Researcher: The target is the transcriptional antiterminator from Caldibacillus debilis, possibly one domain of it.
Target sequence: MIMRFQELTTRLELLQEQGLINEKVCRVTESVFEELARLVKKDSIEQAEMVFTHLPLALMRIVNGENIDRPDPFILEEMKRSEHFPVAETLVHFIEKLWEKSLPQGEKDFLYIHFINLLNINQGGDELEDCHRGTSGEEGDRRKN
Starting binder, the first template: MDERERERRVRLIVALLRAAKQEIRAVKKRLDKKGGGNPRARRFILSYFKRDFLSWVHAVARDYGLEGDERVDYAVEKLLRVFDEQ

This is the structural model for those sequences.
């Protein structure tokens, strides 16, 4: 499954209409999608639905003063070994900047997990040849940097 | 992949599934609180989450080299029951 920004906004509108999330949460979530798309250099993101359902609901838990148990510490240790952990940290800090306050550690831990798995799927298995002109994929050879 | 590494990855996926179950239960609770008895909206939203969850689990299992692993399949089956709870 692949998600573009329009599919995200449609999904968020549904969640908002059902009273599950509010307007601020929608805006933060949309900004995170745009930042992630920029970081992975794609306008469509594979398997994004879980992350972009989890994130707005996590933010609403915070708004509502609700808690969630922290994930098994084993998970966090495994995630910290990922080559994608620094990017996941950057995304969580980006969220905190938009949110204008720290997120509870349990919510941050789950976000690391989701972002790392998403990054693995969208960047794992392909060496990122940072080809700004990647649209010329017909060639089939390695693009420059 | 040796069996120690496979067991580690299975443990990780099972923990992730357990965490997703917590989220689904929280969503159900909020739908019941907000909707007050709109069963069509509730069912539509939950079927949407179920589809996303299954797609995600398959993709993660594939990424971890665990497609077809019986322990993962069993854990998925058990945790999917949360969608069928009234």
């Amino acid at each position: 499954m692949i998600m573009r920004f329009q599919e995200l906004t449609t999904r968020l509108e549904l969640l908002q209409e059902q009273g599950l999330i509010n307007e601020k949460v929608c805006r933060v979530t949309e900004s995170v999608f745009e930042e992630l798309a920029r970081l992975v250099k794609k306008d469509s993101i594979e398997q994004a639905e879980m992350v972009f359902t989890h994130l707005p609901l996590a933010l609403m838990r915070i708004v509502n003063g609700e808690n969630i148990d922290r994930p098994d510490p084993f998970i966090l240790e495994e995630m910290k070994r990922s080559e994608h952990f620094p990017v996941a940290e950057t995304l969580v800090h980006f969220i905190e900047k938009l949110w204008e306050k720290s997120l509870p550690q349990g919510e941050k831990d789950f976000l690391y997990i989701h972002f790392i798995n998403l990054l693995n799927i969208n960047q794992g298995g392909d060496e990122l040849e940072d080809c700004h002109r990647g649209t010329s994929g017909e060639e089939g050879d390695r693009r420059k940097n | 992949m040796d069996e120690r590494e496979r067991e580690r990855r299975v443990r990780l996926i099972v923990a992730l599934l357990r965490a997703a179950k917590q989220e689904i239960r929280a969503v159900k609770k909020r739908l019941d609180k907000k909707g007050g008895g709109n069963p069509r909206a509730r069912r539509f939203i939950l079927s949407y989450f179920k589809r996303d969850f299954l797609s995600w689990v398959h993709a993660v299992a594939r990424d971890y080299g665990l497609e077809g692993d019986e322990r993962v399949d069993y854990a998925v089956e058990k945790l999917l029951r949360v969608f069928d709870e009234q």
The structures and binding effects discussed here are computed, not measured, and may be wrong. Take the mutant with R11->M and F49->W. What do the old residues touch?

Modeller: Binder R11, on helix 1, lies against the target's F74. Binder F49, on helix 2, meets the target's T53. The double mutant comes out plainly behind the template in the prediction, so the template stays. M11 still meets F74, and W49 reaches L57 as well as T53. Added contact doesn't rescue it; losing the positive charge at position 11 may hurt, but the pair can't be separated.

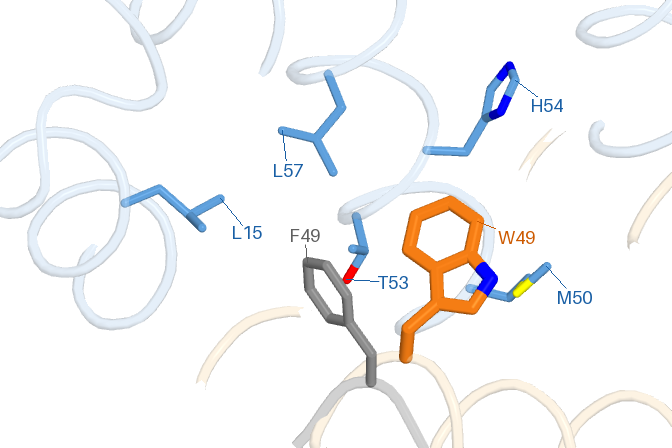
Close-up of F49->W, with the old side chain in gray, the new one in orange and target residues including T53 and L57 in blue. These views use one predicted model apiece and draw its polar contacts as dashes; the text follows the consensus of the predictions, so the two can differ.

Researcher: On the same template, what about F44->Y, on helix 2?

Modeller: F44 sits against the target's L14. The calculation sees no real difference in binding, and the template is kept. Y44 holds the same L14 contact, probably because both side chains are aromatic and similar in size.

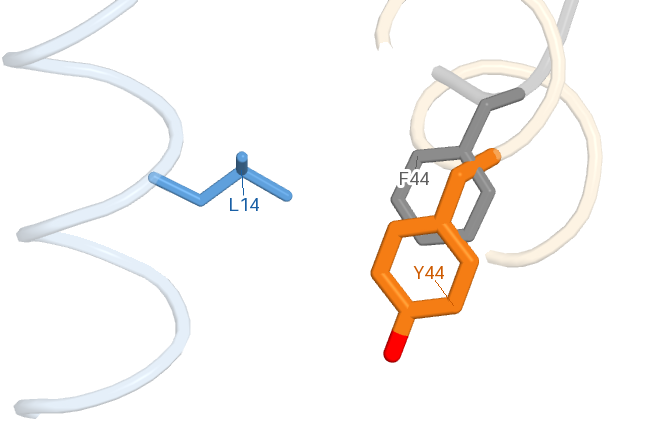
Close-up of F44->Y, with the target's L14 drawn.

Researcher: Now two replacements on helix 1: R8->Q and E23->I.

Modeller: R8 lies on the target's F74 and forms a salt bridge with its E78, though the target's R81 is a nearby like charge. E23 hydrogen-bonds to the target's H54. This mutant is predicted to weaken binding, by a plain margin, and is not carried forward. Q8 keeps contact with E78 but has no charge to pair with it; I23 touches H54 without the hydrogen bond. The binder also shifts on the target. Lost polar pairing is a likely cause, with the blame unassigned between the two.

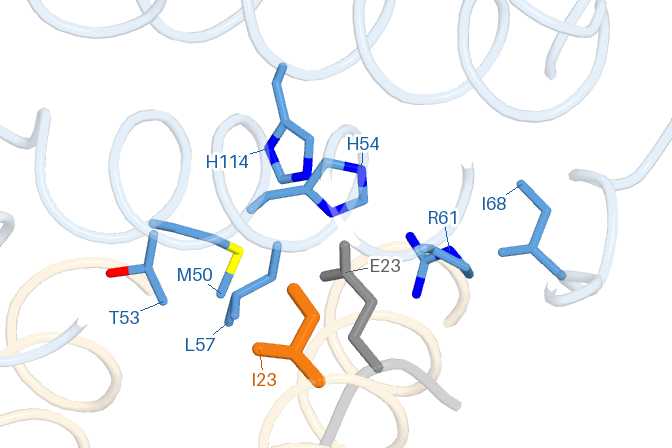
Close-up of E23->I, with target residues including H54, L57 and R61 drawn.

Researcher: What if R8 becomes proline instead, together with D52->W on helix 2?

Modeller: R8 has the F74 and E78 contacts just described, and D52 forms a salt bridge with the target's R11 while touching its E49. The calculation strongly disfavors the pair, so the template is unchanged. The model gives no reliable placement for either new side chain. Proline tends to disrupt helices, and tryptophan can't replace the acid's charge; either could contribute.

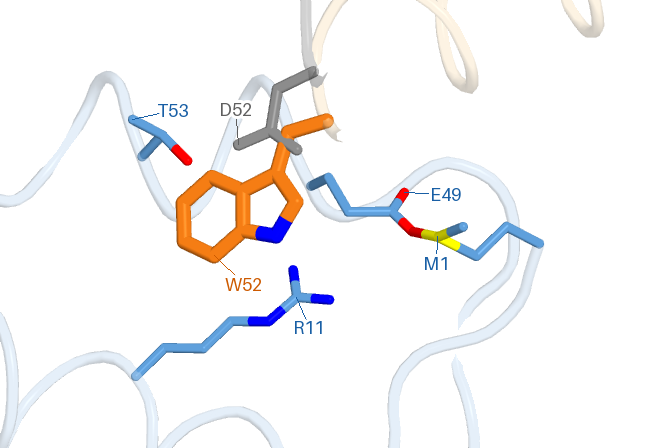
Close-up of D52->W, with the target's R11, E49 and T53 among the residues drawn.

Researcher: And L12->R with V27->G, both on helix 1?

Modeller: L12 nestles among the target's F74, I75, E78 and M79, while V27 only grazes L57. In the prediction, this mutant falls plainly behind, and the template stands. R12 has only loose contact with that patch, and G27 does little more than brush the target's R61. A charged side chain probably suits the largely greasy surface under position 12 less well than leucine, although the glycine may add to the loss.

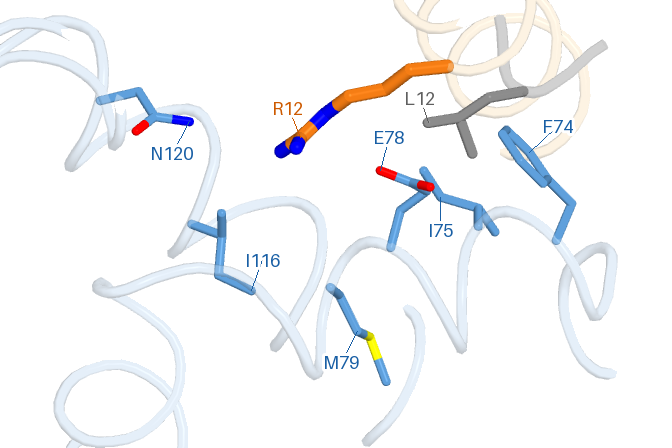
Close-up of L12->R, with target residues including F74, I75, E78 and M79 drawn.

Researcher: Try a single replacement on helix 2, A59->V.

Modeller: A59 rests on the target's Q47. Its replacement is disfavored by the calculation, again plainly, and the template remains. V59 keeps Q47 and adds the target's I121, so the contacts don't explain the loss.

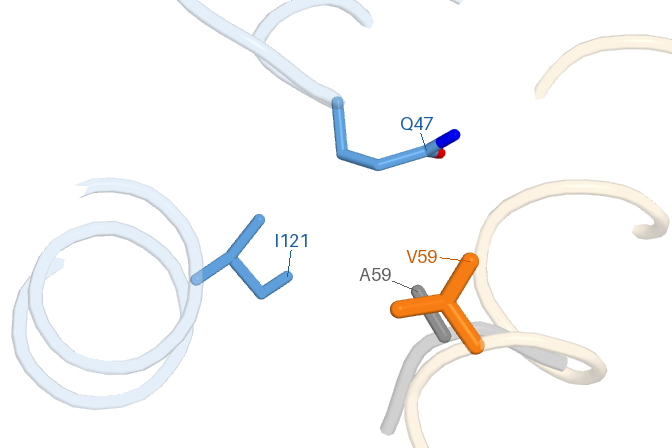
Close-up of A59->V, with the target's Q47 and I121 drawn.

Researcher: Does Y48, also on helix 2, need its hydroxyl? Consider Y48->F.

Modeller: Y48 lies against the target's R11. Predicted binding is about level with the template, which is retained. F48 still covers R11 and also meets L14, suggesting that the hydroxyl matters little here.

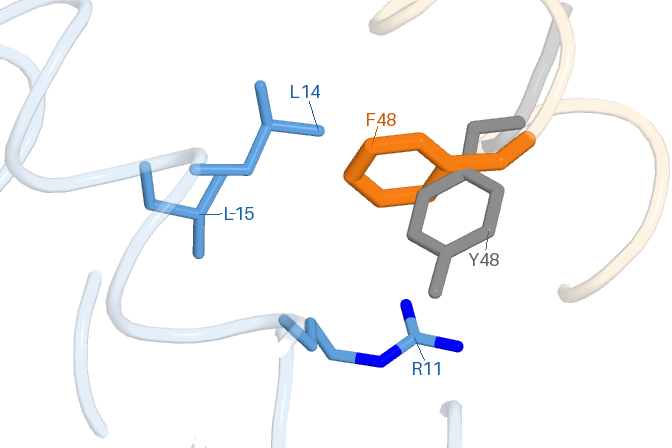
Close-up of Y48->F, with the target's R11, L14 and L15 drawn.

Researcher: Back to position 11, this time alone: R11->L.

Modeller: The template's R11 touches the target's F74. Leucine is predicted to weaken binding plainly, and the template is kept. L11 still meets F74, so that contact alone doesn't account for the result. The lost positive charge is a plausible reason, since the target's acidic E78 is part of this surface.

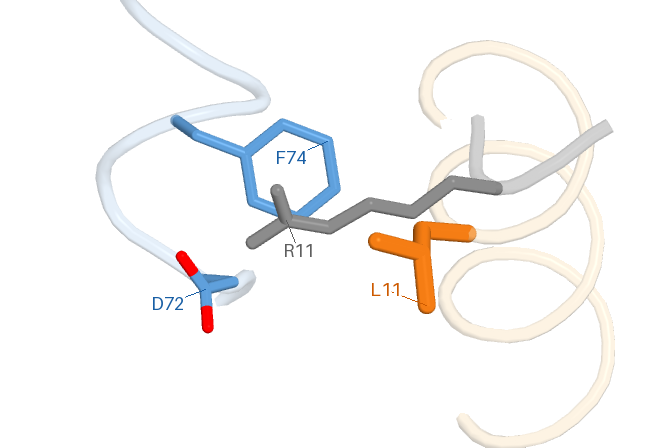
Close-up of R11->L, with the target's D72 and F74 drawn.

Researcher: What about E23->I again, now with Y64->F on helix 2?

Modeller: E23 supplies the hydrogen bond to the target's H54; Y64 has only slight contact with M79 and N117. The mutant comes out far behind in the prediction, leaving the template in place. Neither new side chain is placed reliably. Both replacements remove polar groups, which may matter, but their effects can't be told apart.

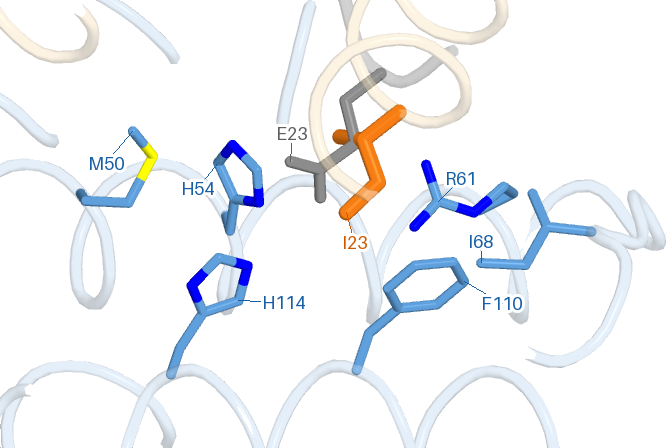
Close-up of E23->I, with target residues including H54, R61 and H114 drawn.

Researcher: Suppose E23 becomes tyrosine, alongside D52->T.

Modeller: That changes the residue bonded to the target's H54 and the one in a salt bridge with its R11. The calculation disfavors this mutant by a wide margin, and the template holds. The model can't settle where Y23 or T52 goes. Two acidic side chains are gone at once, a likely cost beside basic target residues, but no single culprit emerges.

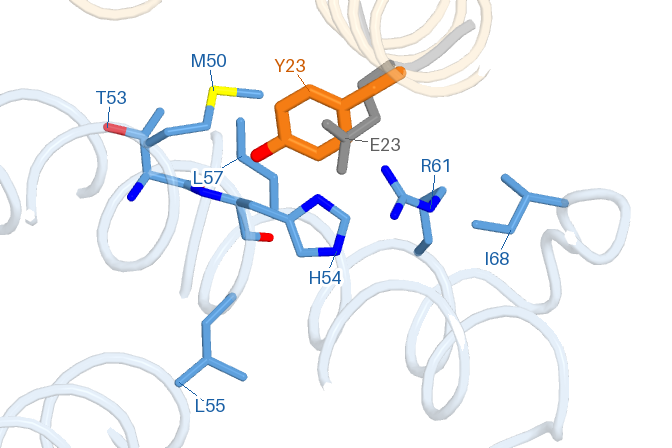
Close-up of E23->Y, with target residues including H54, L57 and R61 drawn.

Researcher: What if position 52 keeps its charge, as D52->E, while R11->Q changes helix 1?

Modeller: D52 pairs with the target's R11, and the binder's own R11 touches the target's F74. Binding is predicted to weaken plainly; the template stays. E52 retains the salt bridge but sits near the like-charged E49, while Q11 hardly reaches F74. Loss of the arginine's charge fits the other results at position 11, though E52 may share the blame.

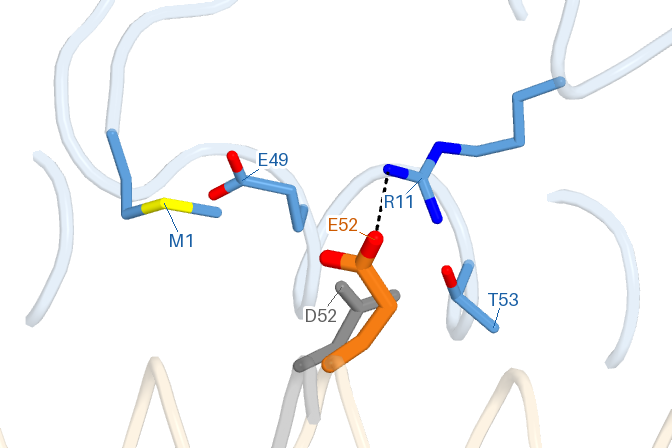
Close-up of D52->E, with the target's R11, E49 and T53 among the residues drawn.

Researcher: At position 23, consider the shorter acid by itself: E23->D.

Modeller: E23 hydrogen-bonds to the target's H54 and lies against it. Aspartate is strongly favored by the calculation, far ahead of the template, and this mutant becomes the new template. D23 keeps H54, touches L57 and gains a salt bridge with the target's R61. That added charge pairing is the likely benefit. The binder also shifts: its R11 now pairs with the target's E78, in place of R8, and its L16 reaches H114.

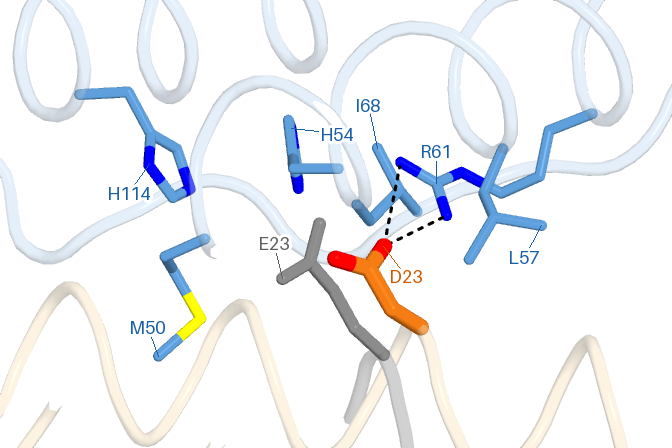
Close-up of E23->D, with target residues including H54, L57 and R61 drawn.

Researcher: With D23 in the template, what happens with D23->N and I45->L?

Modeller: D23 has the contacts just listed, and I45, on helix 2, meets the target's L14 and Q18. This mutant is far behind in the prediction, so the D23 template is kept. N23 hydrogen-bonds to both H54 and R61 but can't form a salt bridge. L45 keeps Q18 and loses L14. The missing negative charge is a reasonable suspect, though the leucine may contribute.

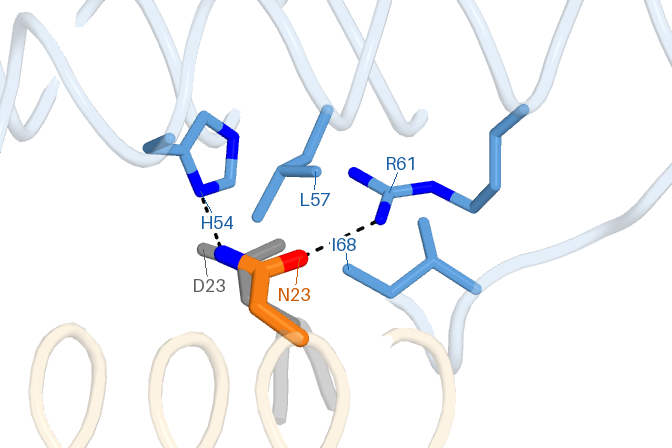
Close-up of D23->N, with the target's H54, L57, R61 and I68 drawn.

Researcher: Next, Y64->R in that template.

Modeller: Y64 now forms a hydrogen bond with the target's N117. Arginine there is predicted to weaken binding, a plain loss, and the template is unchanged. R64 only skims N120, and losing the N117 hydrogen bond probably costs something.

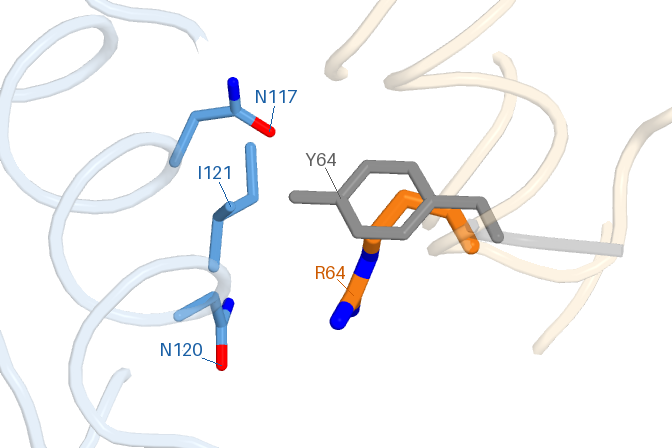
Close-up of Y64->R, with the target's N117, N120 and I121 drawn.

Researcher: Would another aromatic do, as in Y64->W?

Modeller: The residue being replaced is the same N117 partner. The prediction puts tryptophan far behind, and the template stays. W64 still touches N117 but doesn't hydrogen-bond to it. As with arginine, the lost hydrogen bond is a likely factor; aromatic character alone appears insufficient.

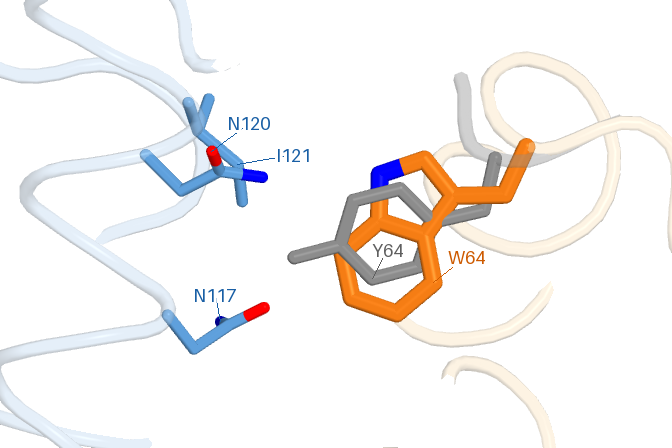
Close-up of Y64->W, with the target's N117, N120 and I121 drawn.

Researcher: How about a larger side chain on helix 1, A20->L?

Modeller: A20 sits against the target's M50. The calculation strongly disfavors leucine, so the template is retained. L20 still meets M50, but D23 loses its contact with L57 and the binder's R11 loses its salt bridge with E78. The extra bulk may disturb the fit around it.

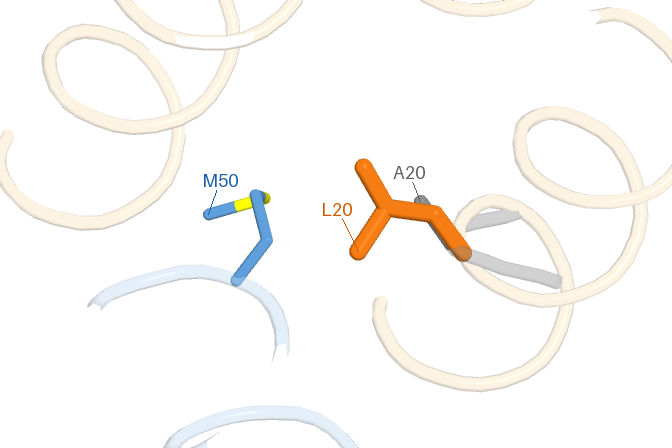
Close-up of A20->L, with the target's M50 drawn.

Researcher: And L16->K, on the same helix?

Modeller: L16 is seated against the target's I113, H114 and N117. Lysine comes out far behind in the prediction, and the template holds. K16 keeps only faint contact with I113 and N117, and the binder shifts. A charged side chain is probably a poor replacement for leucine beside I113.

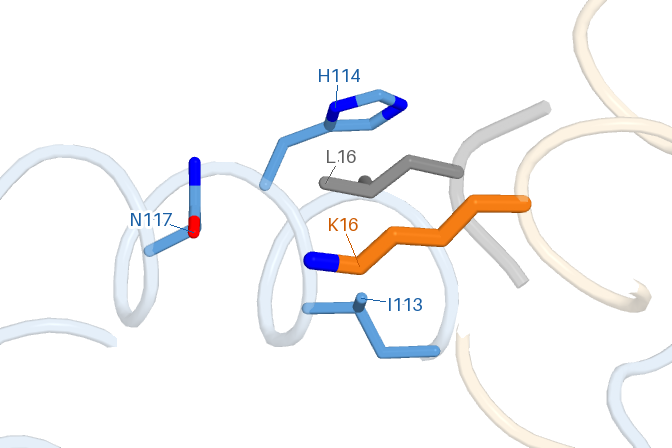
Close-up of L16->K, with the target's I113, H114 and N117 drawn.

Researcher: Consider A19->S on helix 1 together with Y48->Q on helix 2.

Modeller: A19 touches the target's F110, while Y48 covers R11 and L14. The pair is predicted to strengthen binding by a plain margin, and this mutant becomes the template. S19 hydrogen-bonds to the target's H54 and H114 while still touching F110; Q48 has no lasting contact with the target. The new polar contacts offer a plausible reason, but neither replacement was isolated.

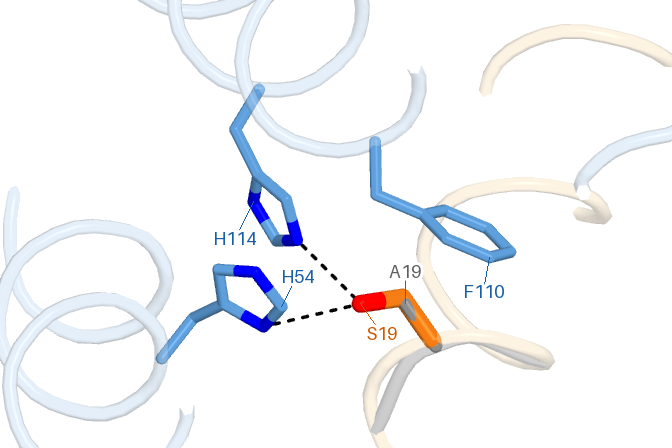
Close-up of A19->S, with the target's H54, F110 and H114 drawn.

Researcher: Which design is best overall?

Modeller: That last mutant, carrying A19->S, E23->D and Y48->Q. Its predicted binding is far ahead of the starting design's.
Final binder sequence: MDERERERRVRLIVALLRSAKQDIRAVKKRLDKKGGGNPRARRFILSQFKRDFLSWVHAVARDYGLEGDERVDYAVEKLLRVFDEQ

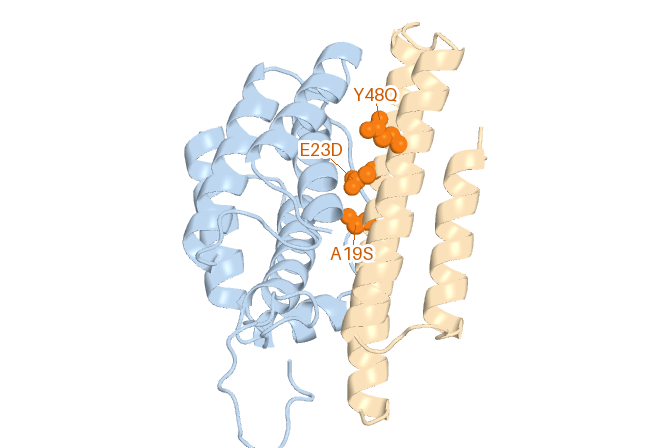
The whole final complex, with the target in pale blue, the binder in pale orange and the side chains that differ from the start as orange spheres.

Researcher: What, then, does this target want from a binder?

Modeller: The predictions favor a short acid at position 23, facing the target's H54 and R61. Aspartate beats glutamate on its own; asparagine, isoleucine and tyrosine all fall behind, though each came with another replacement. Nearby, position 19 may suit a small polar serine beside H54 and H114, but that gain is shared with Q48.

Along helix 1, keep leucine at 16 against I113, and probably at 12, where arginine was tested only alongside glycine at 27. Keep alanine at 20, where leucine is too costly in the prediction. Arginine at 11 is favored near F74 and E78: leucine alone loses, and methionine and glutamine lose in pairs.

On helix 2, position 64 wants tyrosine for its hydrogen bond to N117, and alanine is preferred over valine at 59. Position 44 accepts phenylalanine or tyrosine. Position 48 seems tolerant: phenylalanine is neutral, and glutamine appears in the best design. Aspartate at 52 is a sensible match for the target's R11, but every replacement there was paired, so its own weight is uncertain.

Avoid trading away well-placed charges, putting charge into the greasy patches, or assuming that more contact means better predicted binding.